Reading the mutants of a nanobody against alpha-hemoglobin-stabilizing protein

The target is alpha-hemoglobin-stabilizing protein: MSTFGLAQRDNQSLKSVAETYTAPLDLKMALIQTNKDLISKGIKEFNILLNQQVFSDPAISEEAMVTVVNDWVSFYINYYKKQMSGEQQEQDKALQEFRQELETLSASFLDKYRNFLKSS

The starting nanobody, numbered sequentially rather than by an antibody scheme, is: QVQLQESGGGLVQPGGSLRLSCAASGFTFSDFSMYWVRQAPEKGLEWVSTISKDGSKTYYKDSVKGRFTVSRDNAKNTLYLQMNSLKPEDAAQYYCARPKLMPGGPSYRGQGTQVTVSS

This is the structural model for those sequences.
């Protein structure tokens, strides 16, 4: 016999506490976490997209690839910005973090792409 | 539905000029950098030119630099390639292309337009 009955007896108490803690601060923190989850998804998708480009045919120049990658960064920023919620200051913080991570991935990719072009 | 449709190809003498157009629909054209690529018979696909989404930056394969000019009109959803001083080596099927947007998503190119250079 499980102890789930004890958890169920406290369920109304937990619901009442949750309703109290759904005050502005608890909502603010939940929305911050939701935005962090969004950018984590975007970072993973962007990295996969970059890896798919290493073997694109035909190979374009490094300078052209810089422009393509920068346009992708701009697209990802705008795409995920439209899905964010909560206070503008917190959205701006998440977007700045997102941009920094995308730029880090972009720089690493472009270094690999340059080496790919030299060894080709 | 994304569509790219090239036009403006034809037969031209060496040293002549052609202007290719690519009509885009089914996506927000101004969000994307665009490519021109070409394929001659029994050869692989070859990059020709790239243009940034706002048209402010252009890049060219070395062999066409100074002879070809890529441009775009985002209000008309149209990409252009002005080809001057055409050489027999430029003869190919020319395609405009849009890069993929998301992992696993499609890359797009049109049906192409033929450029033939002969005396």
């Amino acid at each position: 016999m499980s102890t789930f009955g004890l958890a169920q007896r406290d369920n109304q108490s937990l619901k009442s506490v949750a309703e109290t803690y759904t005050a502005p601060l608890d909502l603010k923190m939940a929305l911050i976490q939701t935005n962090k989850d969004l950018i984590s998804k975007g970072i993973k998708e962007f990295n996969i997209l970059l890896n798919q480009q290493v073997f694109s045919d035909p190979a374009i120049s490094e300078e052209a690839m810089v422009t393509v990658v920068n346009d992708w960064v701009s697209f990802y920023i705008n795409y995920y910005k439209k899905q964010m919620s909560g206070e503008q200051q917190e959205q701006d913080k998440a977007l700045q973090e997102f941009r920094q991570e995308l730029e880090t991935l972009s720089a690493s990719f472009l270094d690999k792409y340059r080496n790919f072009l030299k060894s080709s | 539905q994304v569509q790219l449709q090239e036009s403006g190809g034809g037969l031209v003498q060496p040293g002549g000029s052609l202007r290719l157009s690519c009509a885009a629909s089914g996506f927000t054209f101004s969000d994307f950098s665009m490519y021109w690529v070409r394929q001659a018979p029994e050869k692989g696909l070859e990059w020709v030119s790239t243009i940034s989404k706002d048209g402010s930056k252009t890049y060219y394969k070395d062999s066409v630099k100074g002879r070809f000019t890529v441009s775009r009109d985002n209000a008309k959803n149209t990409l252009y390639l002005q080809m001057n001083s055409l050489k027999p080596e430029d003869a190919a099927q020319y395609y405009c292309a849009r890069p993929k947007l998301m992992p696993g998503g499609p890359s797009y190119r049109g049906q192409g337009t033929q450029v033939t250079v002969s005396s």

All structures and binding outcomes here are computed, not measured, and may be mistaken.

Q: The first mutant has glutamate in place of Tyr59, a CDR2 residue that lies against target Glu63, Ala64 and Thr67 and hydrogen-bonds to the threonine. Is predicted binding improved over the parent, the best design so far?

A: No, predicted binding declines sharply, and the starting design remains the parent. No reliable binding arrangement emerges. Glutamate probably gives up the ring's packing while bringing a negative charge near target Glu63.

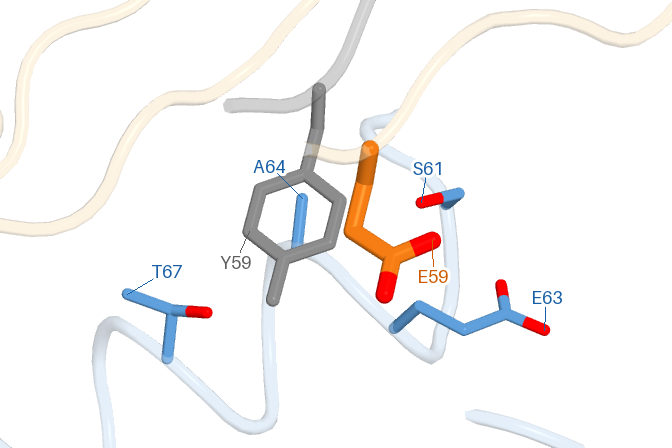
Glutamate (orange) in place of binder Tyr59 (gray), with target Ser61, Glu63, Ala64 and Thr67 in blue. Only one of the repeated predictions is pictured each time, with dashes for its possible hydrogen bonds; the text counts only contacts that most of the models share.

Q: Ser52 in CDR2 only grazes target Thr67 and Asp71. Does arginine in its place disrupt the association?

A: Yes, the modelled association is severely disrupted. The mutant has no dependable placement, perhaps because so long a side chain lacks room here.

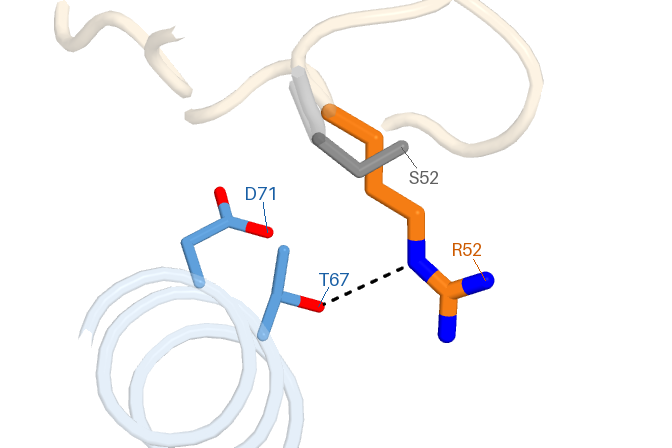
Arginine in place of binder Ser52, near target Thr67 and Asp71.

Q: Is lysine in place of binder Tyr59, the ring over target Glu63, Ala64 and Thr67, beneficial, detrimental or neutral?

A: Strongly detrimental in the prediction, with no convincing complex. Since both charges fare badly, lost nonpolar packing is a likelier explanation than repulsion alone.

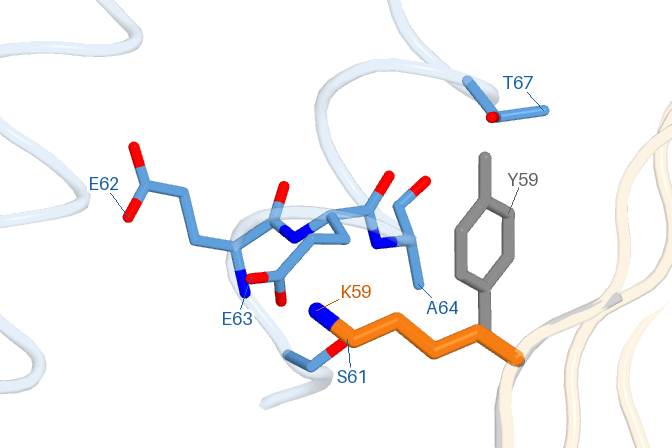
Lysine in place of binder Tyr59, laid onto the parent's pose beside target Glu62, Glu63, Ala64 and Thr67.

Q: Lys53 in CDR2 rests on target Asp71 and makes a backbone hydrogen bond to it. With asparagine in its place, does the binder attach better?

A: No, it is predicted to attach less well. Asparagine keeps those contacts and adds a hydrogen bond to Asp71, while binder Phe32 reaches target Phe75 and binder Ser33 gains a backbone hydrogen bond to Asp71. These gains do not explain the decline, but losing a positive charge beside the aspartate might.

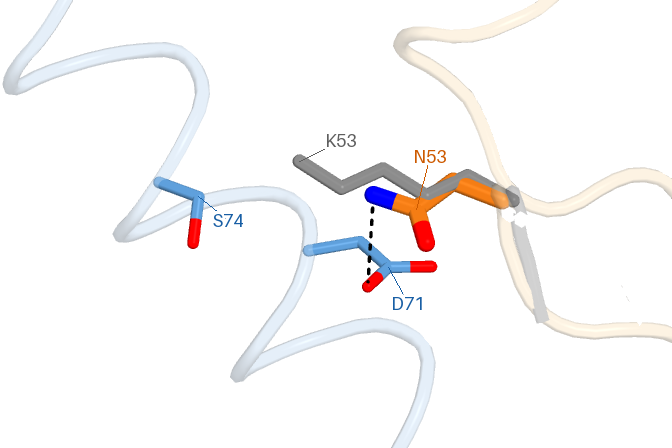
Asparagine in place of binder Lys53, with target Asp71 and Ser74.

Q: Would you expect threonine in place of Lys57, a CDR2 residue that just brushes target Thr67, to destabilise the complex?

A: Yes, the computed complex is less stable. Threonine makes no lasting target contact, and binder Tyr59 stops packing against target Thr67. Binder Lys53 trades its packing and backbone bond with target Asp71 for a salt bridge. Lys57 may therefore help position its neighbours.

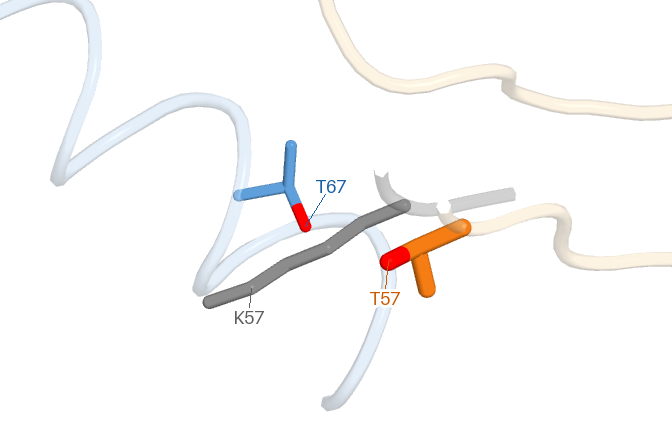
Threonine in place of binder Lys57, near target Thr67.

Q: Met102 in CDR3 nestles against target Tyr76 and Tyr79. With proline in its place, does binding go down?

A: Yes, predicted binding falls steeply, leaving the binder's position uncertain. Proline probably cannot reach those rings, and it may also distort the loop.

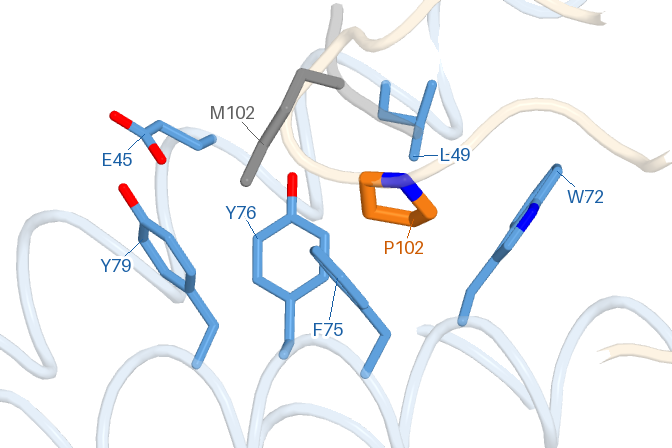
Proline in place of binder Met102, with target Trp72, Phe75, Tyr76 and Tyr79.

Q: Pro103 in CDR3 sits against target Glu45, Ile48 and Leu49. Does phenylalanine in its place improve binding over the parent?

A: No, predicted binding declines greatly, and no trustworthy pose appears. The compact proline likely both shapes the loop and fits this helical surface.

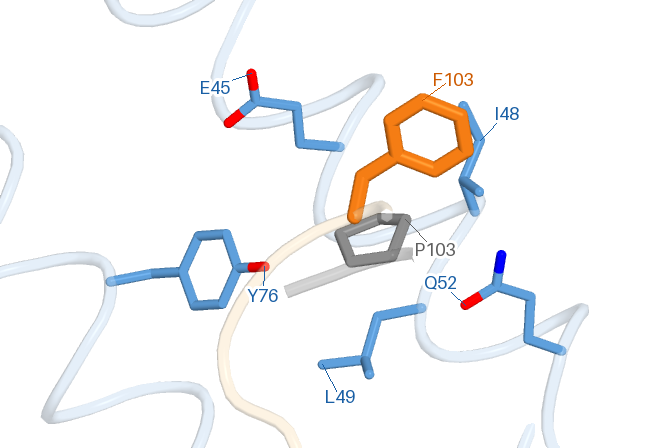
Phenylalanine in place of binder Pro103, with target Glu45, Ile48 and Leu49.

Q: Ser33 in CDR1 makes only glancing contact with target Val68 and Asp71. Does lysine in its place disrupt the association?

A: Yes, the predicted disruption is large. The model finds no clear way to seat the binder, which suggests that crowding outweighs any attraction to the aspartate.

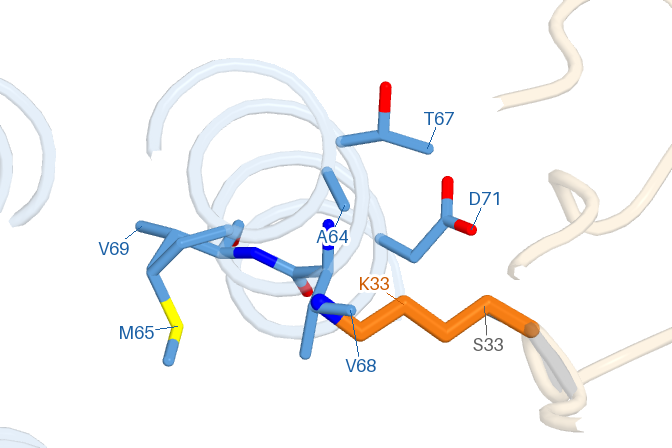
Lysine in place of binder Ser33, laid onto the parent's pose near target Thr67, Val68 and Asp71.

Q: Gly104 in CDR3 scarcely reaches target Gln52. Which label suits tyrosine in its place: beneficial, detrimental or neutral?

A: Neutral, as predicted against the parent, so glycine stays. The tyrosine meets target Ile48, binder Pro99 reaches target Val68, and binder Lys53 swaps its backbone bond to target Asp71 for a salt bridge. This position seems to accept bulk without rewarding it.

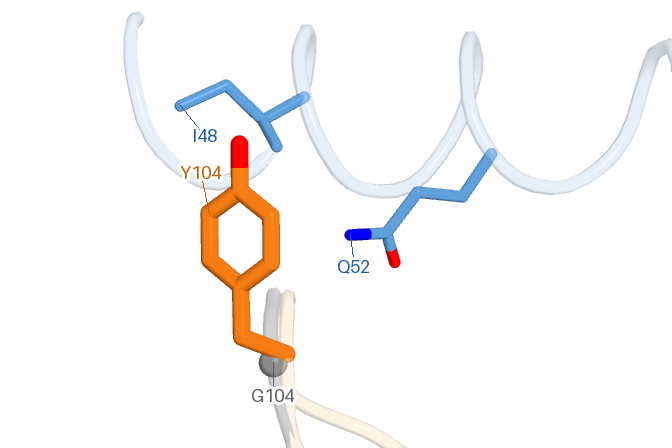
Tyrosine in place of binder Gly104, with target Ile48 and Gln52.

Q: Tyr35 in CDR1 leans on target Val68. With glutamate in its place, does the binder attach better than before?

A: No, it is predicted to attach far less well, and its placement is unreliable. Burying a charge against a nonpolar valine is probably costly.

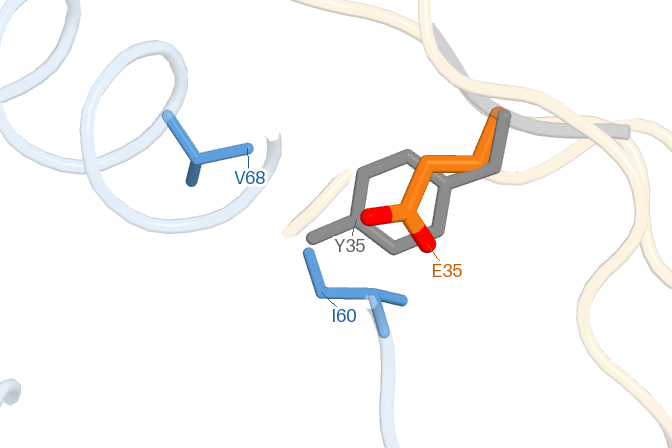
Glutamate in place of binder Tyr35, with target Ile60 and Val68.

Q: Lys100 in CDR3 touches the target at Leu49, hydrogen-bonds to Gln52 and makes a backbone bond to Trp72. Would you expect glutamine in its place to destabilise the complex?

A: No, computed stability stays about the same, and the parent is kept. Glutamine preserves these contacts and adds a hydrogen bond to target Gln53, so the positive charge appears dispensable.

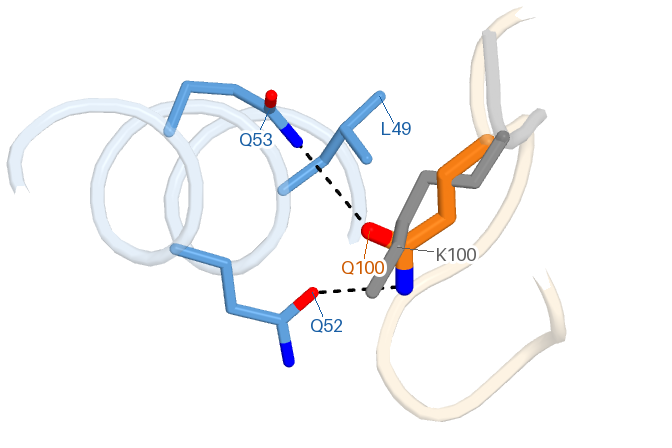
Glutamine in place of binder Lys100, with target Leu49, Gln52 and Gln53.

Q: With tyrosine in place of binder Pro103, which contacts target Glu45, Ile48 and Leu49, does binding go down?

A: Yes, predicted binding drops a long way, with no credible pose. As with phenylalanine, a large ring probably disturbs the fit or the turn of the loop.

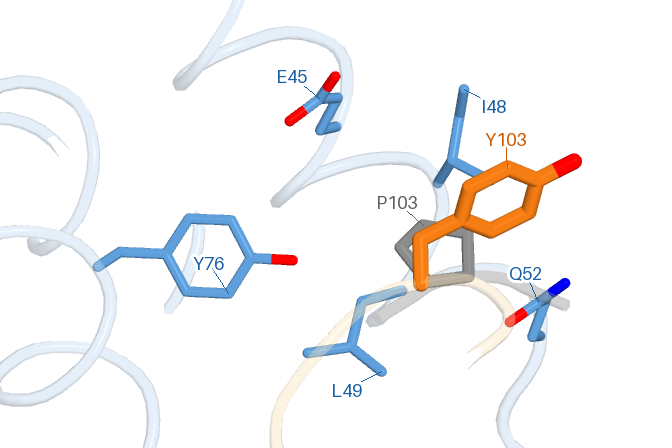
Tyrosine in place of binder Pro103, with target Glu45, Ile48 and Leu49.

Q: This mutant has leucine in place of Lys53, arginine in place of Lys100 and phenylalanine in place of Met102. On the target, the old residues touch Asp71; Leu49, Gln52 and Trp72; and Tyr76 and Tyr79, respectively. Does binding improve?

A: No, predicted binding declines. Leu53 keeps the contacts with target Asp71, Arg100 loses the bond to target Gln52, and Phe102 adds target Phe75. This mutant alone cannot show which replacement is responsible.

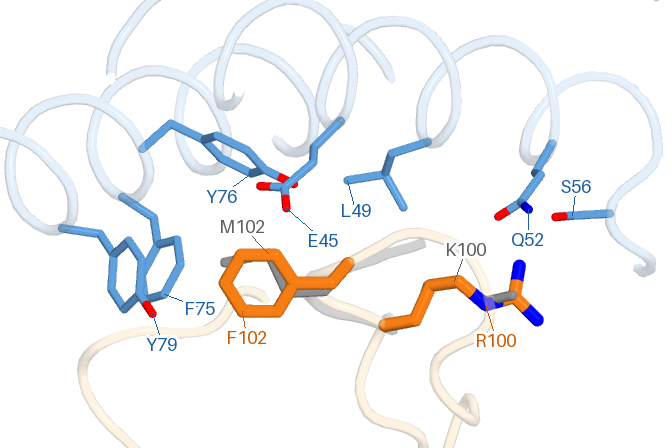
Phenylalanine in place of binder Met102 and arginine in place of Lys100, with target Leu49, Gln52, Phe75, Tyr76 and Tyr79.

Q: Does leucine in place of binder Lys53, the partner of target Asp71, disrupt the association on its own?

A: Yes, the modelled association weakens, and the pose becomes uncertain. As with asparagine, the lost positive charge is a plausible cause, and it may have burdened the triple mutant too.

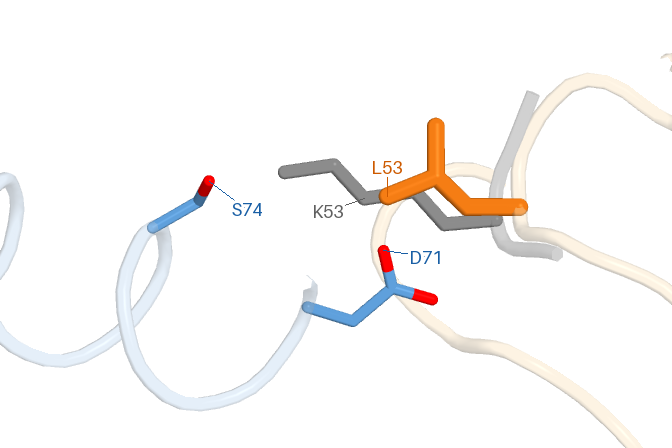
Leucine in place of binder Lys53, with target Asp71 and Ser74.

Q: Pro99 in CDR3 rests against target Trp72. Is phenylalanine in its place beneficial, detrimental or neutral?

A: Beneficial in the prediction, and this mutant becomes the parent. The ring touches target Ile60 and Val68 as well as Trp72, probably covering this nonpolar patch more fully. Binder Met102 also gains target Phe75, although binder Tyr35 leaves Val68 and binder Lys53 loses its backbone bond to target Asp71.

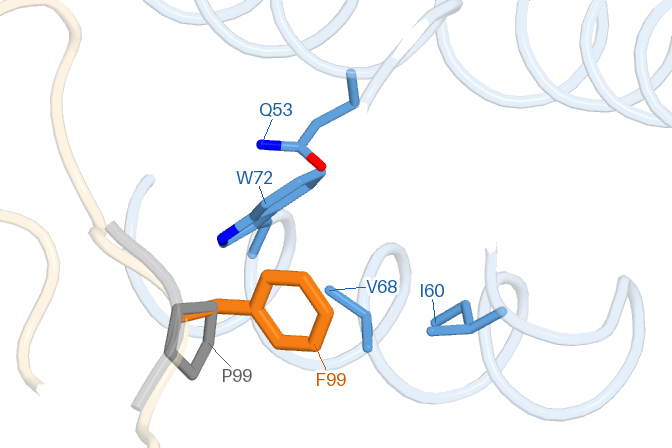
Phenylalanine in place of binder Pro99, with target Gln53, Ile60, Val68 and Trp72.

Q: Binder Met102 now lies among target Phe75, Tyr76 and Tyr79. With phenylalanine in its place, does the binder attach better?

A: Yes, it is predicted to attach better, and Phe102 joins Phe99 in the parent. Its partners are unchanged, so a rigid ring may simply suit this aromatic cluster better than flexible methionine. A useful replacement can thus hide in an unfavourable combination, as this one did earlier.

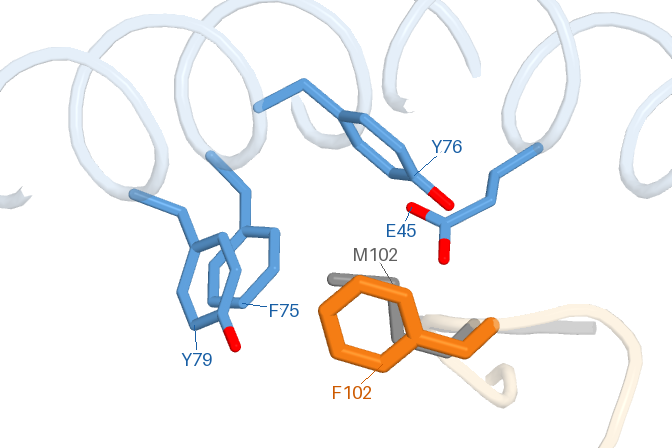
Phenylalanine in place of binder Met102, with target Phe75, Tyr76 and Tyr79.

Q: Binder Lys100 still contacts target Leu49, Gln52 and Trp72. Would you expect arginine in its place to destabilise the complex?

A: No, predicted stability is about level, and lysine stays. Arginine keeps the Leu49 packing and the backbone bond to Trp72 but loses the bond to Gln52. A new backbone bond from binder Gly104 to that glutamine may compensate.

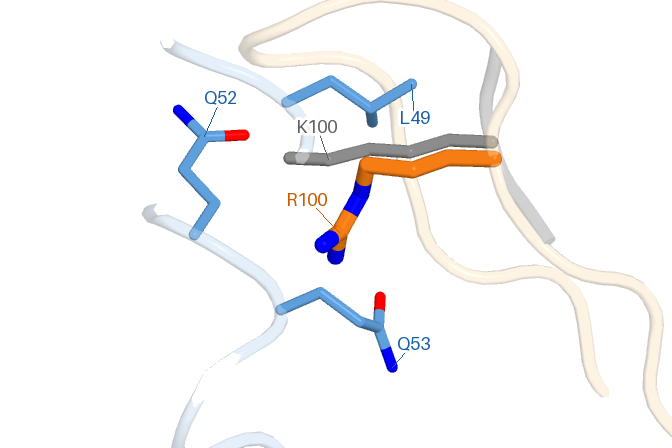
Arginine in place of binder Lys100, with target Leu49, Gln52 and Gln53.

Q: This mutant has arginine in place of Lys53, isoleucine in place of Tyr59 and glutamate in place of Gly104. In the parent, the lysine only skims target Asp71, the tyrosine covers target Glu63, Ala64 and Thr67 and hydrogen-bonds to Thr67, and the glycine has no consistent contact. Does binding go down?

A: No, predicted binding rises greatly, and all three replacements are kept. Arg53 lies against target Asp71 and Phe75, restores the backbone bond to Asp71 and hydrogen-bonds to target Ser74. Ile59 keeps the tyrosine's packing without its hydrogen bond, while Glu104 sits near the like charge of target Glu45. Binder Asp31 and Lys57 settle against target Phe75 and Thr67 respectively, binder Pro103 gains a backbone bond to target Gln52, and binder Phe99 leaves target Trp72. The arginine's contacts could explain the gain, but no mutant isolates it.

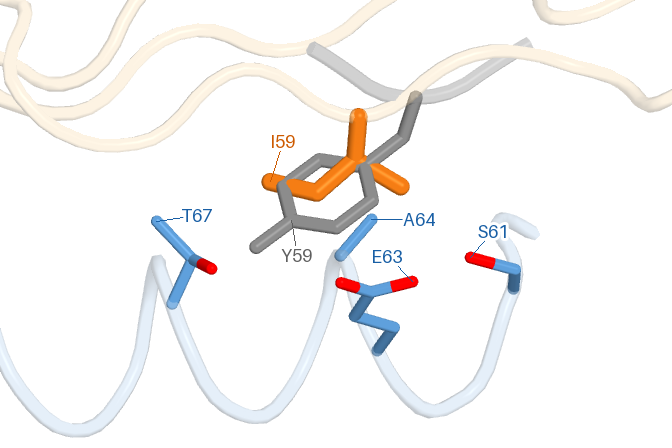
Isoleucine in place of binder Tyr59, with target Ser61, Glu63, Ala64 and Thr67.

The best design carries Arg53, Ile59, Phe99, Phe102 and Glu104. Its interface is confidently modelled, and it is predicted to bind far better than the start: QVQLQESGGGLVQPGGSLRLSCAASGFTFSDFSMYWVRQAPEKGLEWVSTISRDGSKTIYKDSVKGRFTVSRDNAKNTLYLQMNSLKPEDAAQYYCARFKLFPEGPSYRGQGTQVTVSS

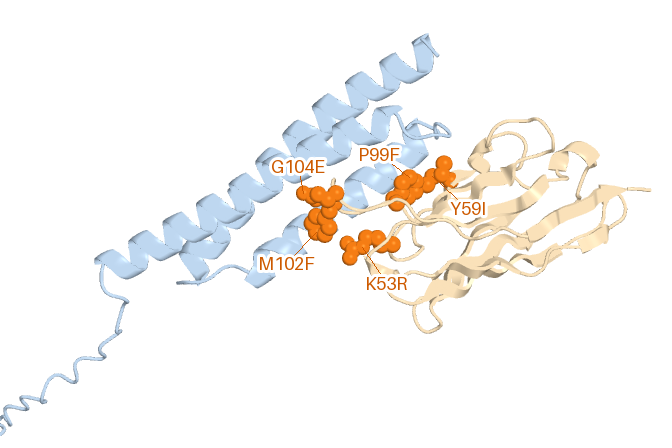
The whole final complex, with the target pale blue, the binder pale orange and the replaced side chains as orange spheres.

For this target, the predictions favor a CDR3 rich in nonpolar packing: phenylalanine at 99 against target Ile60 and Val68, phenylalanine at 102 among target Phe75, Tyr76 and Tyr79, and proline at 103 against target Ile48 and Leu49. Binder position 100 accepts lysine, glutamine or arginine, all keeping the backbone bond to target Trp72. Binder Leu101 on target Phe75, and framework Val37, Leu45 and Trp47 around target Pro58, also carry the interface but remain untested.

In CDR2, the predictions favor a long, positive side chain at 53 near target Asp71, lysine at 57, and an uncharged packing residue at 59, though Arg53, Ile59 and CDR3's Glu104 are supported only as a group. They argue against long, charged replacements for binder Ser33 and Ser52, glutamate at 35, either charge at 59, proline at 102 and aromatic rings at 103.